Designing a minibinder against an AsnC family protein

The starting design is a helical minibinder of 67 residues, set against a mostly loop-covered surface of an AsnC family protein. All structures and binding effects described here are computed, and none is measured.

Target sequence: MGWTSNDYQHEGWVAAVAPDGRLTGTSTGAGMLFHGITGHYKPAGEFHPDEEIVPHDLIMSWRGACTCGWQGELWQRVLTPEEADFGSRREYCQSGDGAFVSESVEDAVQDEWMIHIAPSEAILGVEAAAKEHRQAGHRLDKTVAAAKAAGASWTDIGRAAGISRQAAHERWADK

Starting design: GFRLDRELYEESRRNPRRFMDFLRDRIEEDPDFREFLAELYEEASRRRMLIRPFIDYVYYYHPEFRR

The two are predicted to dock like this:
């Protein structure tokens, strides 16, 4: 399961970490799935020749991952409940079980990811405001042209636009 | 139904950074593409798949959605 930023520039997930450090968010009954260059995704339970499955028991950690290359803090797999500790990122997942984290750990990773994408989300607001500003400017140019064609003076146009006659003439005369 | 074109599929197989750049560019070029993306991501989420695996799955196994 993954999360997507509103600009579609970030997709985040809880990645299982293979012994060689590779990350995946895709699971099968036999283990965590890694795709080769020529592999294709299939319905659950099927396998491409260039795919690699890392058994669930070989997954000893998880971390947040993102398409931009960001990685979150490491969560260590522990094999007994007594070893678990949320505050030090120790997640109980017994031997023989699928290499999955609890909902609480998933939520914590998602919160970490939300902090990671916060600057990109804020930039969307700036972009939207700038677009509105440009569109308002184009509408103003068009309405000034229409007013002038209807016989309005630069004095009246300036008053309506909240600027001097001279500034209005300078901005829109010759348009 | 989804209408996946070949370009979207081919770019989904590129590295994630390049694919994200492609999505940004196409959103800017096509006013309806953002709405399409929202639907695509929603369906991928319902199937518990990340977007790139989901695009490959639909395109590979459901040729009726190819453009």

The binder's first helix hydrogen-bonds to target His40 through Arg13. Its second and third helices lie along target Asn6, Tyr8 and Gln9, with the second also reaching target Thr67. Binder Leu50 and Ile51 meet target Glu11, and the fourth helix covers the target's loop from His40 to Pro43. Each step mutates the template, meaning the best binder design so far, and is compared with it.

Step 1. Problem: Arg48, in a binder loop, only grazes target Met1. Is arginine 48 to valine a help, a hindrance, or neither? Solution: A large hindrance, by prediction. The variant has no reliable placement on the target. So slight a contact does not explain this; perhaps the branched valine distorts the loop leading to binder Leu50 and Ile51.

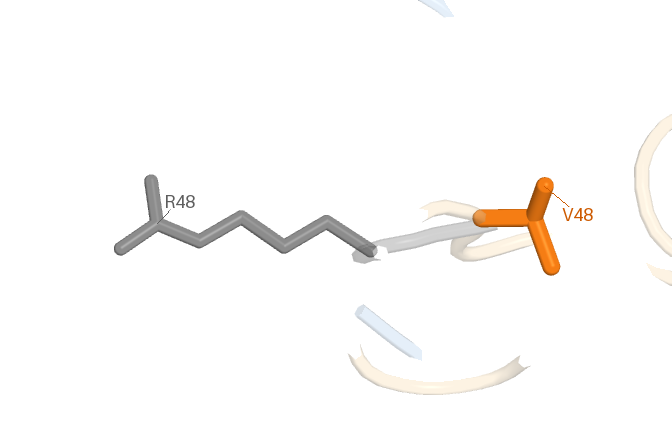
Arginine 48 to valine, overlaid on the template's pose with no target residue near enough to draw; close-ups show old side chains gray, new ones orange and target residues blue. Dashes in these pictures mark polar contacts in a single prediction; the text goes by what most predictions agree on, which may be fewer bonds.

Step 2. Problem: Arg34, in the third helix, hydrogen-bonds to the backbone of target Asn6 and rests against target Tyr8. Would dropping arginine 34 to glutamine from consideration mean missing a better binder? Solution: No, predicted binding declines. The variant's position on the target is uncertain. Glutamine is shorter and uncharged, and may not reach that backbone.

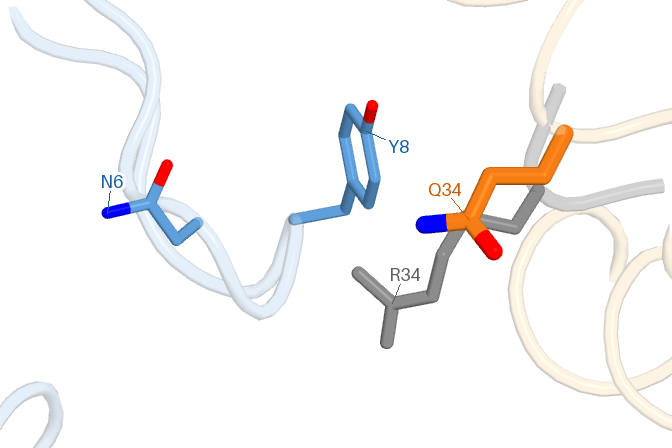
Arginine 34 to glutamine, overlaid on the template's pose, with target Asn6 and Tyr8.

Step 3. Problem: Pro16, early in the second helix, leans on target Thr67. Does proline 16 to aspartate make a stronger or weaker binder? Solution: Stronger, as modelled, and this becomes the template. Asp16 touches the same threonine, so the contacts do not explain the gain. Aspartate often stabilizes the beginning of a helix, which may help here.

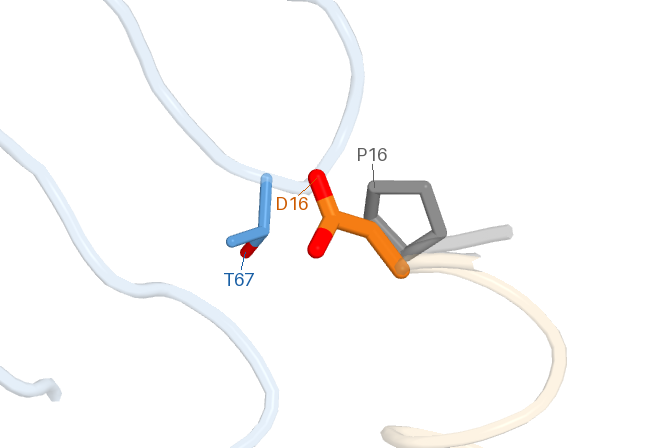
Proline 16 to aspartate, with target Thr67.

Step 4. Problem: Ala38, in the third helix, brushes target Tyr8, and Arg48 brushes target Met1. Is affinity lost with alanine 38 to leucine plus arginine 48 to tryptophan? Solution: Yes, predicted affinity falls sharply, and no dependable binding arrangement emerges. Both mutations add hydrophobic bulk where there may be little room, but this pair cannot show which is responsible.

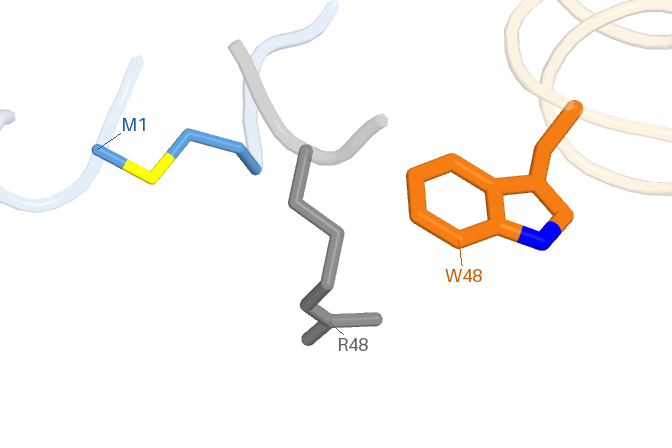
Arginine 48 to tryptophan, overlaid on the template's pose, with target Met1.

Step 5. Problem: Met20, in the second helix, lies against target Gln9 and Thr67, with a backbone hydrogen bond to Gln9. Loop residue Leu50 contacts target Glu11 and Trp13. Do methionine 20 to phenylalanine and leucine 50 to proline give tighter binding? Solution: No, far looser binding is predicted, with no settled placement. A rigid ring may fit poorly where methionine can bend, and proline restricts the loop backbone. Either could be the cause.

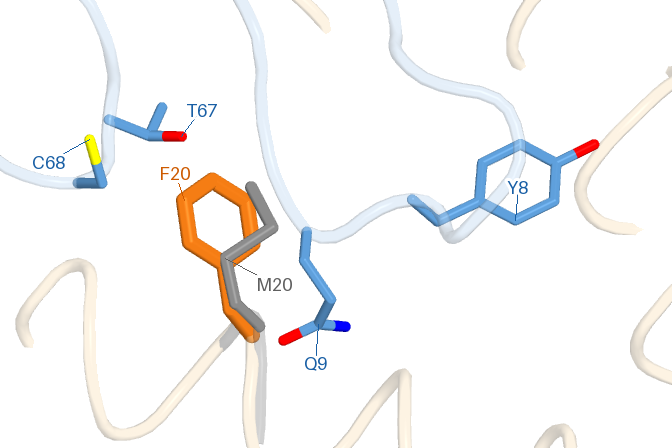
Methionine 20 to phenylalanine, overlaid on the template's pose, with target Tyr8, Gln9, Thr67 and Cys68.

Step 6. Problem: In the third helix, Leu37 presses against target Tyr8, which Ala38 only skims. What is the verdict on leucine 37 to phenylalanine with alanine 38 to proline? Solution: A severe hindrance in the prediction, leaving the binder's position unresolved. Proline lacks the backbone hydrogen that a mid-helix position needs, and phenylalanine may crowd the tyrosine, though neither is tested alone.

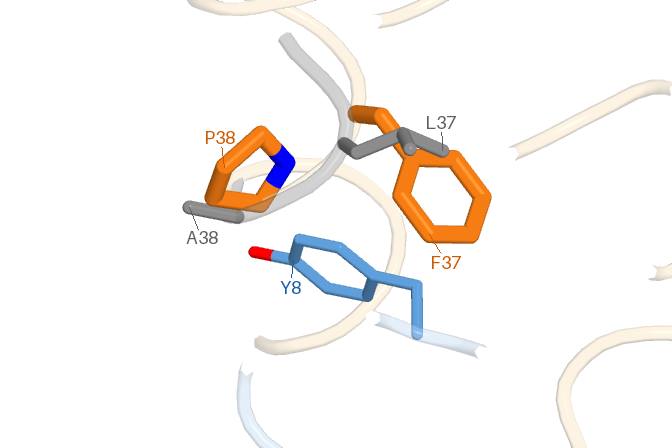
Leucine 37 to phenylalanine and alanine 38 to proline, overlaid on the template's pose, with target Tyr8.

Step 7. Problem: In the current template, Arg13 hydrogen-bonds to the backbone of target Thr38, and Asp16 touches target Thr67. Would discarding arginine 13 to alanine with aspartate 16 to leucine sacrifice a better binder? Solution: No, computed binding drops steeply and the docking becomes unreliable. Alanine cannot make arginine's side-chain bond, and leucine replaces the aspartate favored in step 3. Both losses may contribute.

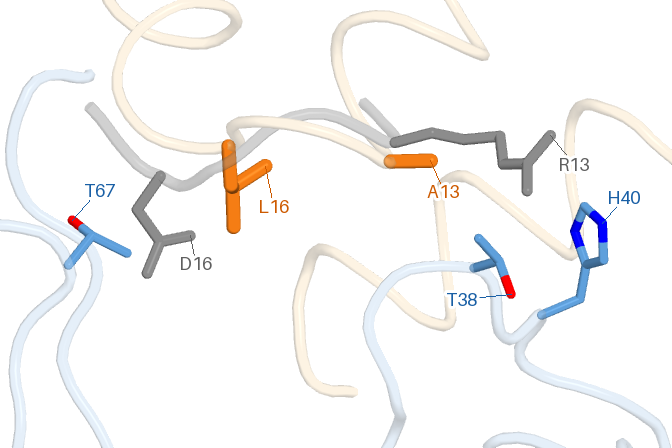
Arginine 13 to alanine and aspartate 16 to leucine, overlaid on the template's pose, with target Thr38, His40 and Thr67.

Step 8. Problem: In the fourth helix, Ile51 lies against target Glu11 and makes a backbone hydrogen bond with it, while Tyr57 covers target Tyr41, Lys42 and Pro43. Is the binder stronger or weaker with isoleucine 51 to histidine and tyrosine 57 to isoleucine? Solution: Much weaker, by prediction, with no trustworthy placement. A polar ring may fit poorly in isoleucine's space, but the effect of position 57 cannot be separated out.

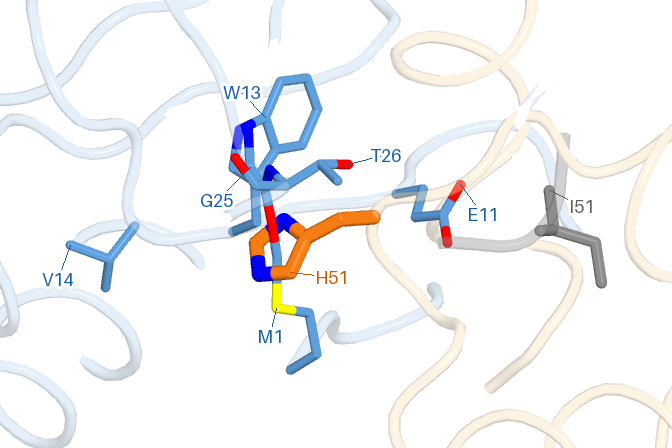
Isoleucine 51 to histidine, overlaid on the template's pose, with target Met1, Glu11, Trp13, Val14, Gly25 and Thr26.

Step 9. Problem: Arg34 bonds to the backbone of target Asn6 and contacts target Tyr8, which Ala38 grazes. Do arginine 34 to asparagine and alanine 38 to methionine cost affinity? Solution: Yes, a great deal of predicted affinity, and the binding arrangement is uncertain. Asparagine is shorter still than the glutamine of step 2, and methionine may crowd position 38. Their shares are unknown.

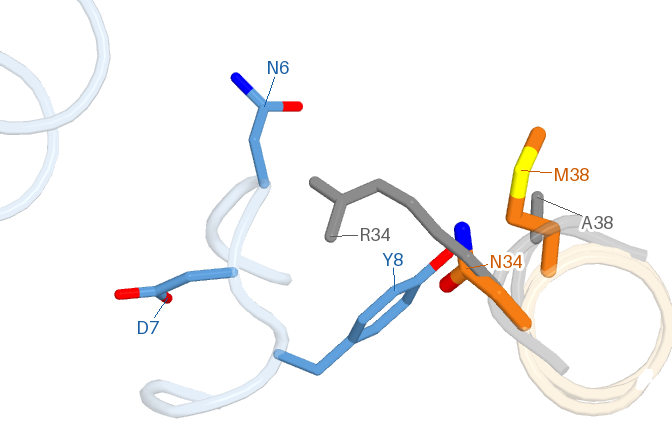
Arginine 34 to asparagine and alanine 38 to methionine, with target Asn6, Asp7 and Tyr8.

Step 10. Problem: Tyr9, in the first helix, just reaches target His40, and Tyr57 covers target Tyr41, Lys42 and Pro43. Do tyrosine 9 to leucine and tyrosine 57 to phenylalanine tighten binding? Solution: No, modelled binding is far looser. Neither new residue keeps a consistent target contact. Binder Pro53 also leaves target Tyr41, and binder Asp56 and Tyr60 lose their hydrogen bond and contact, respectively, with target His40. The fourth helix seems to loosen, and either mutation could be behind it.

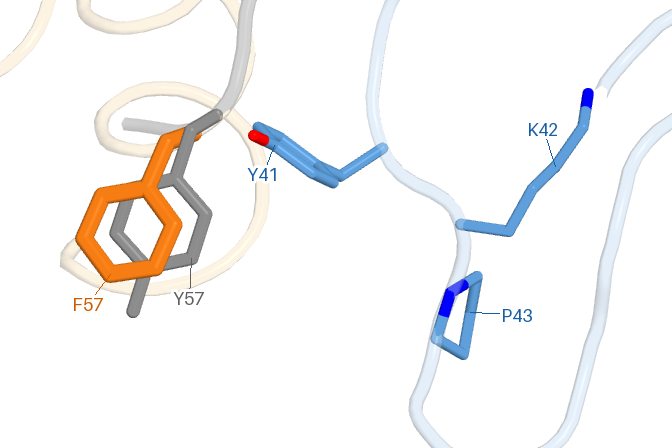
Tyrosine 57 to phenylalanine, with target Tyr41, Lys42 and Pro43.

Step 11. Problem: Ile51 meets target Glu11 through close contact and a backbone hydrogen bond. Does isoleucine 51 to arginine help, hinder, or neither? Solution: It is predicted to hinder greatly, and the variant finds no reliable seat. An opposite charge near the glutamate is not enough. As with histidine in step 8, the site appears to prefer a compact hydrophobic side chain.

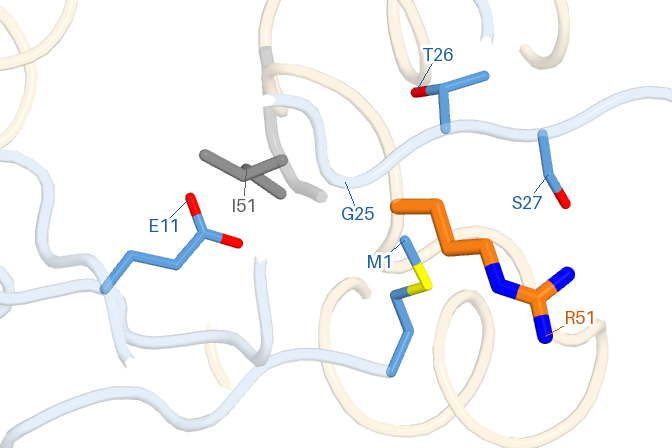
Isoleucine 51 to arginine, overlaid on the template's pose, with target Met1, Glu11, Gly25, Thr26 and Ser27.

Step 12. Problem: Ala38 sits at the edge of target Tyr8. Would setting aside alanine 38 to leucine, now made alone, mean missing a better binder? Solution: No, predicted binding declines sharply, with the placement in doubt. This mutation could by itself account for step 4. Every replacement tried here is larger than alanine, suggesting that space is tight.

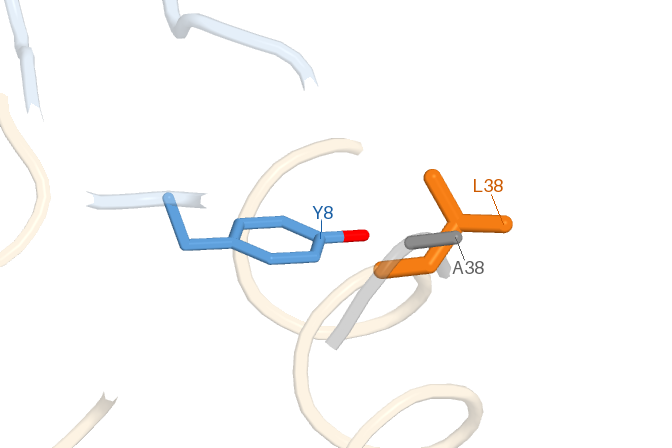
Alanine 38 to leucine, with target Tyr8.

Step 13. Problem: In the second helix, Asp21 skims target Gln9, and Ile27 rests on target Tyr8. Do aspartate 21 to serine and isoleucine 27 to leucine make the binder stronger or weaker? Solution: Stronger, as computed, and both enter the template. Ser21 and Leu27 keep the same partners, so the contacts offer no explanation. Leucine generally suits helices better than isoleucine, but serine may equally deserve the credit.

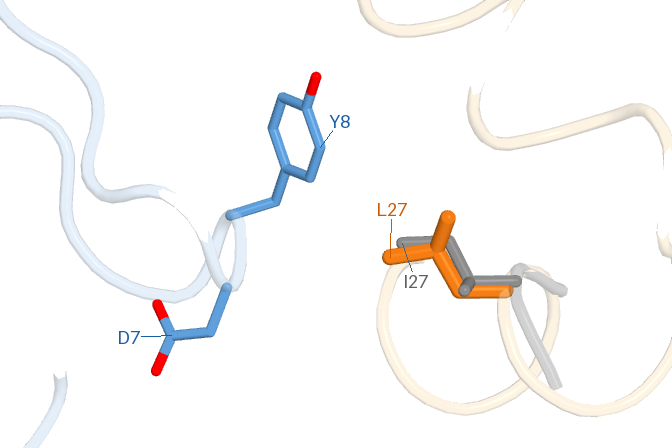
Isoleucine 27 to leucine, with target Asp7 and Tyr8.

Step 14. Problem: Pro53 and Tyr57, in the fourth helix, both contact target Tyr41, and Tyr57 also covers target Lys42 and Pro43. Is affinity lost with proline 53 to glutamate and tyrosine 57 to arginine? Solution: No, predicted affinity rises, and both join the template. The binder shifts: Glu53 touches and hydrogen-bonds to target Thr26, while Arg57 lies against target Tyr41. Binder Asp16 gains a hydrogen bond to target His35, and binder Arg13 loses its bonds to target His40 and the backbones of target Ile37 and Gly39. The new polar contacts may outweigh those lost, though neither mutation can be credited alone.

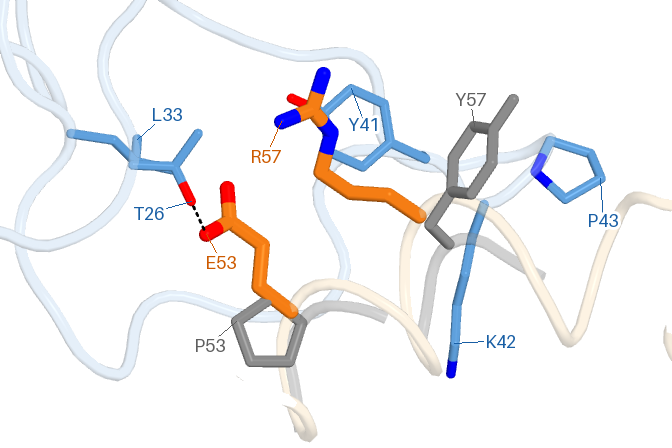
Tyrosine 57 to arginine and proline 53 to glutamate, with target Thr26, Leu33, Tyr41, Lys42 and Pro43.

Step 15. Problem: Arg24, in the second helix, lies along target Gln9 and hydrogen-bonds to it. Does arginine 24 to histidine bind more tightly than the template? Solution: No, much less tightly in the prediction, and without a dependable placement. Histidine probably lacks the length and flexibility to keep both interactions.

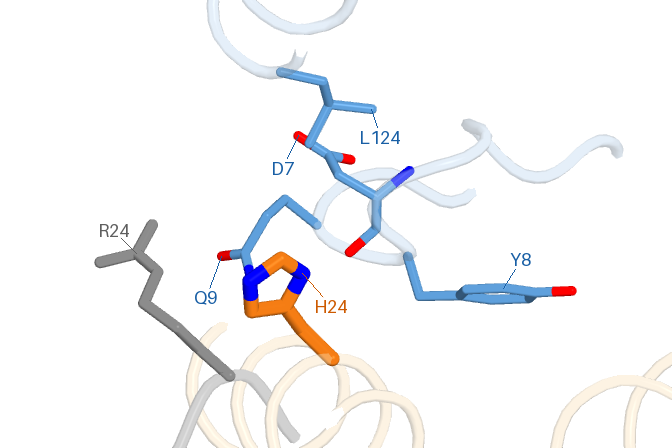
Arginine 24 to histidine, with target Asp7, Tyr8, Gln9 and Leu124.

Step 16. Problem: Arg13 now sits near the like charge of target Lys42, and Leu23, in the second helix, lightly touches target Tyr8 and Gln9. What is the verdict on arginine 13 to asparagine with leucine 23 to alanine? Solution: A major predicted hindrance, with the docking unresolved. Any relief of charge repulsion is insufficient. Leu23 may support the binder's own fold, or Arg13 may matter more than its contacts suggest.

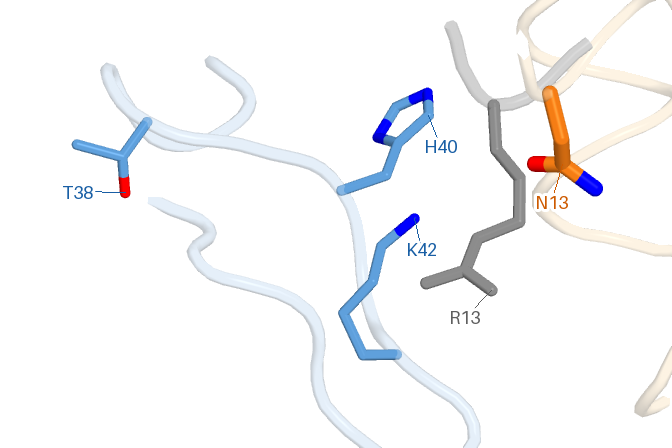
Arginine 13 to asparagine, with target Thr38, His40 and Lys42.

Step 17. Problem: Loop residue Leu50 nestles among target Met1, Glu11 and Trp13. Would passing over leucine 50 to tyrosine forfeit a better binder? Solution: No, expected binding falls steeply, and no convincing placement remains. The site seems shaped for leucine: tyrosine may be too large, and the proline of step 5 too constrained.

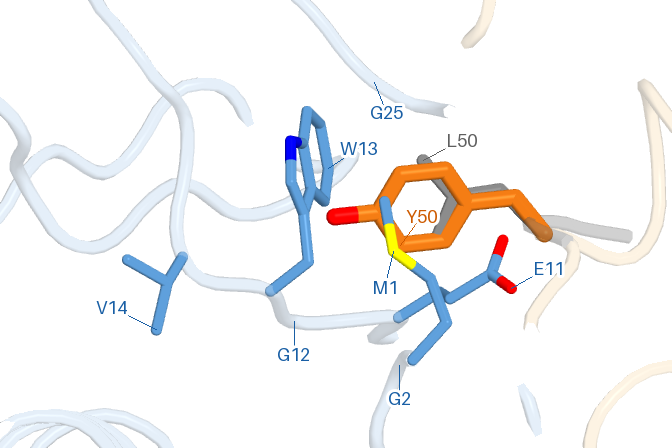
Leucine 50 to tyrosine, overlaid on the template's pose, with target Met1, Gly2, Glu11, Gly12, Trp13, Val14 and Gly25.

The best design is the template from step 14, carrying Asp16, Ser21, Leu27, Glu53 and Arg57. It is predicted to bind far better than the start, with a confidently modelled interface.

Final design: GFRLDRELYEESRRNDRRFMSFLRDRLEEDPDFREFLAELYEEASRRRMLIREFIDRVYYYHPEFRR

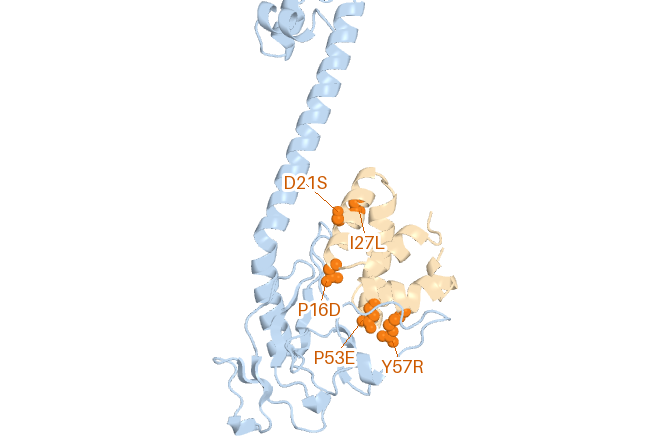
The final complex, with the target pale blue, the binder pale orange and side chains that differ from the start as orange spheres.

Against this target, the predictions favor a close fit around its Tyr8, Gln9 and Glu11. Binder Leu27, Leu37 and Tyr41 surround target Tyr8, with a small alanine at binder position 38. Binder Met20 and Arg24 hold target Gln9, and the long Arg34 reaches the backbone of target Asn6. Binder Leu50 and Ile51 supply medium-sized hydrophobic side chains at target Glu11.

Elsewhere the predictions favor polar partners: binder Asp16 for target His35, Glu53 for target Thr26, and Asp56 for the backbone of target Gly39. Binder Arg57 and Tyr61 cover target Tyr41, with Tyr61 extending to target Lys42 and Pro43.

They argue against shortening binder Arg24 or Arg34, enlarging Ala38, putting tyrosine at 50 or arginine at 51, and replacing Arg48 with valine. The cases for keeping binder Tyr9, Arg13, Met20, Leu23 and Leu37 are less certain, since each changes only alongside another mutation. Even a residue with little target contact can be costly to replace in these predictions.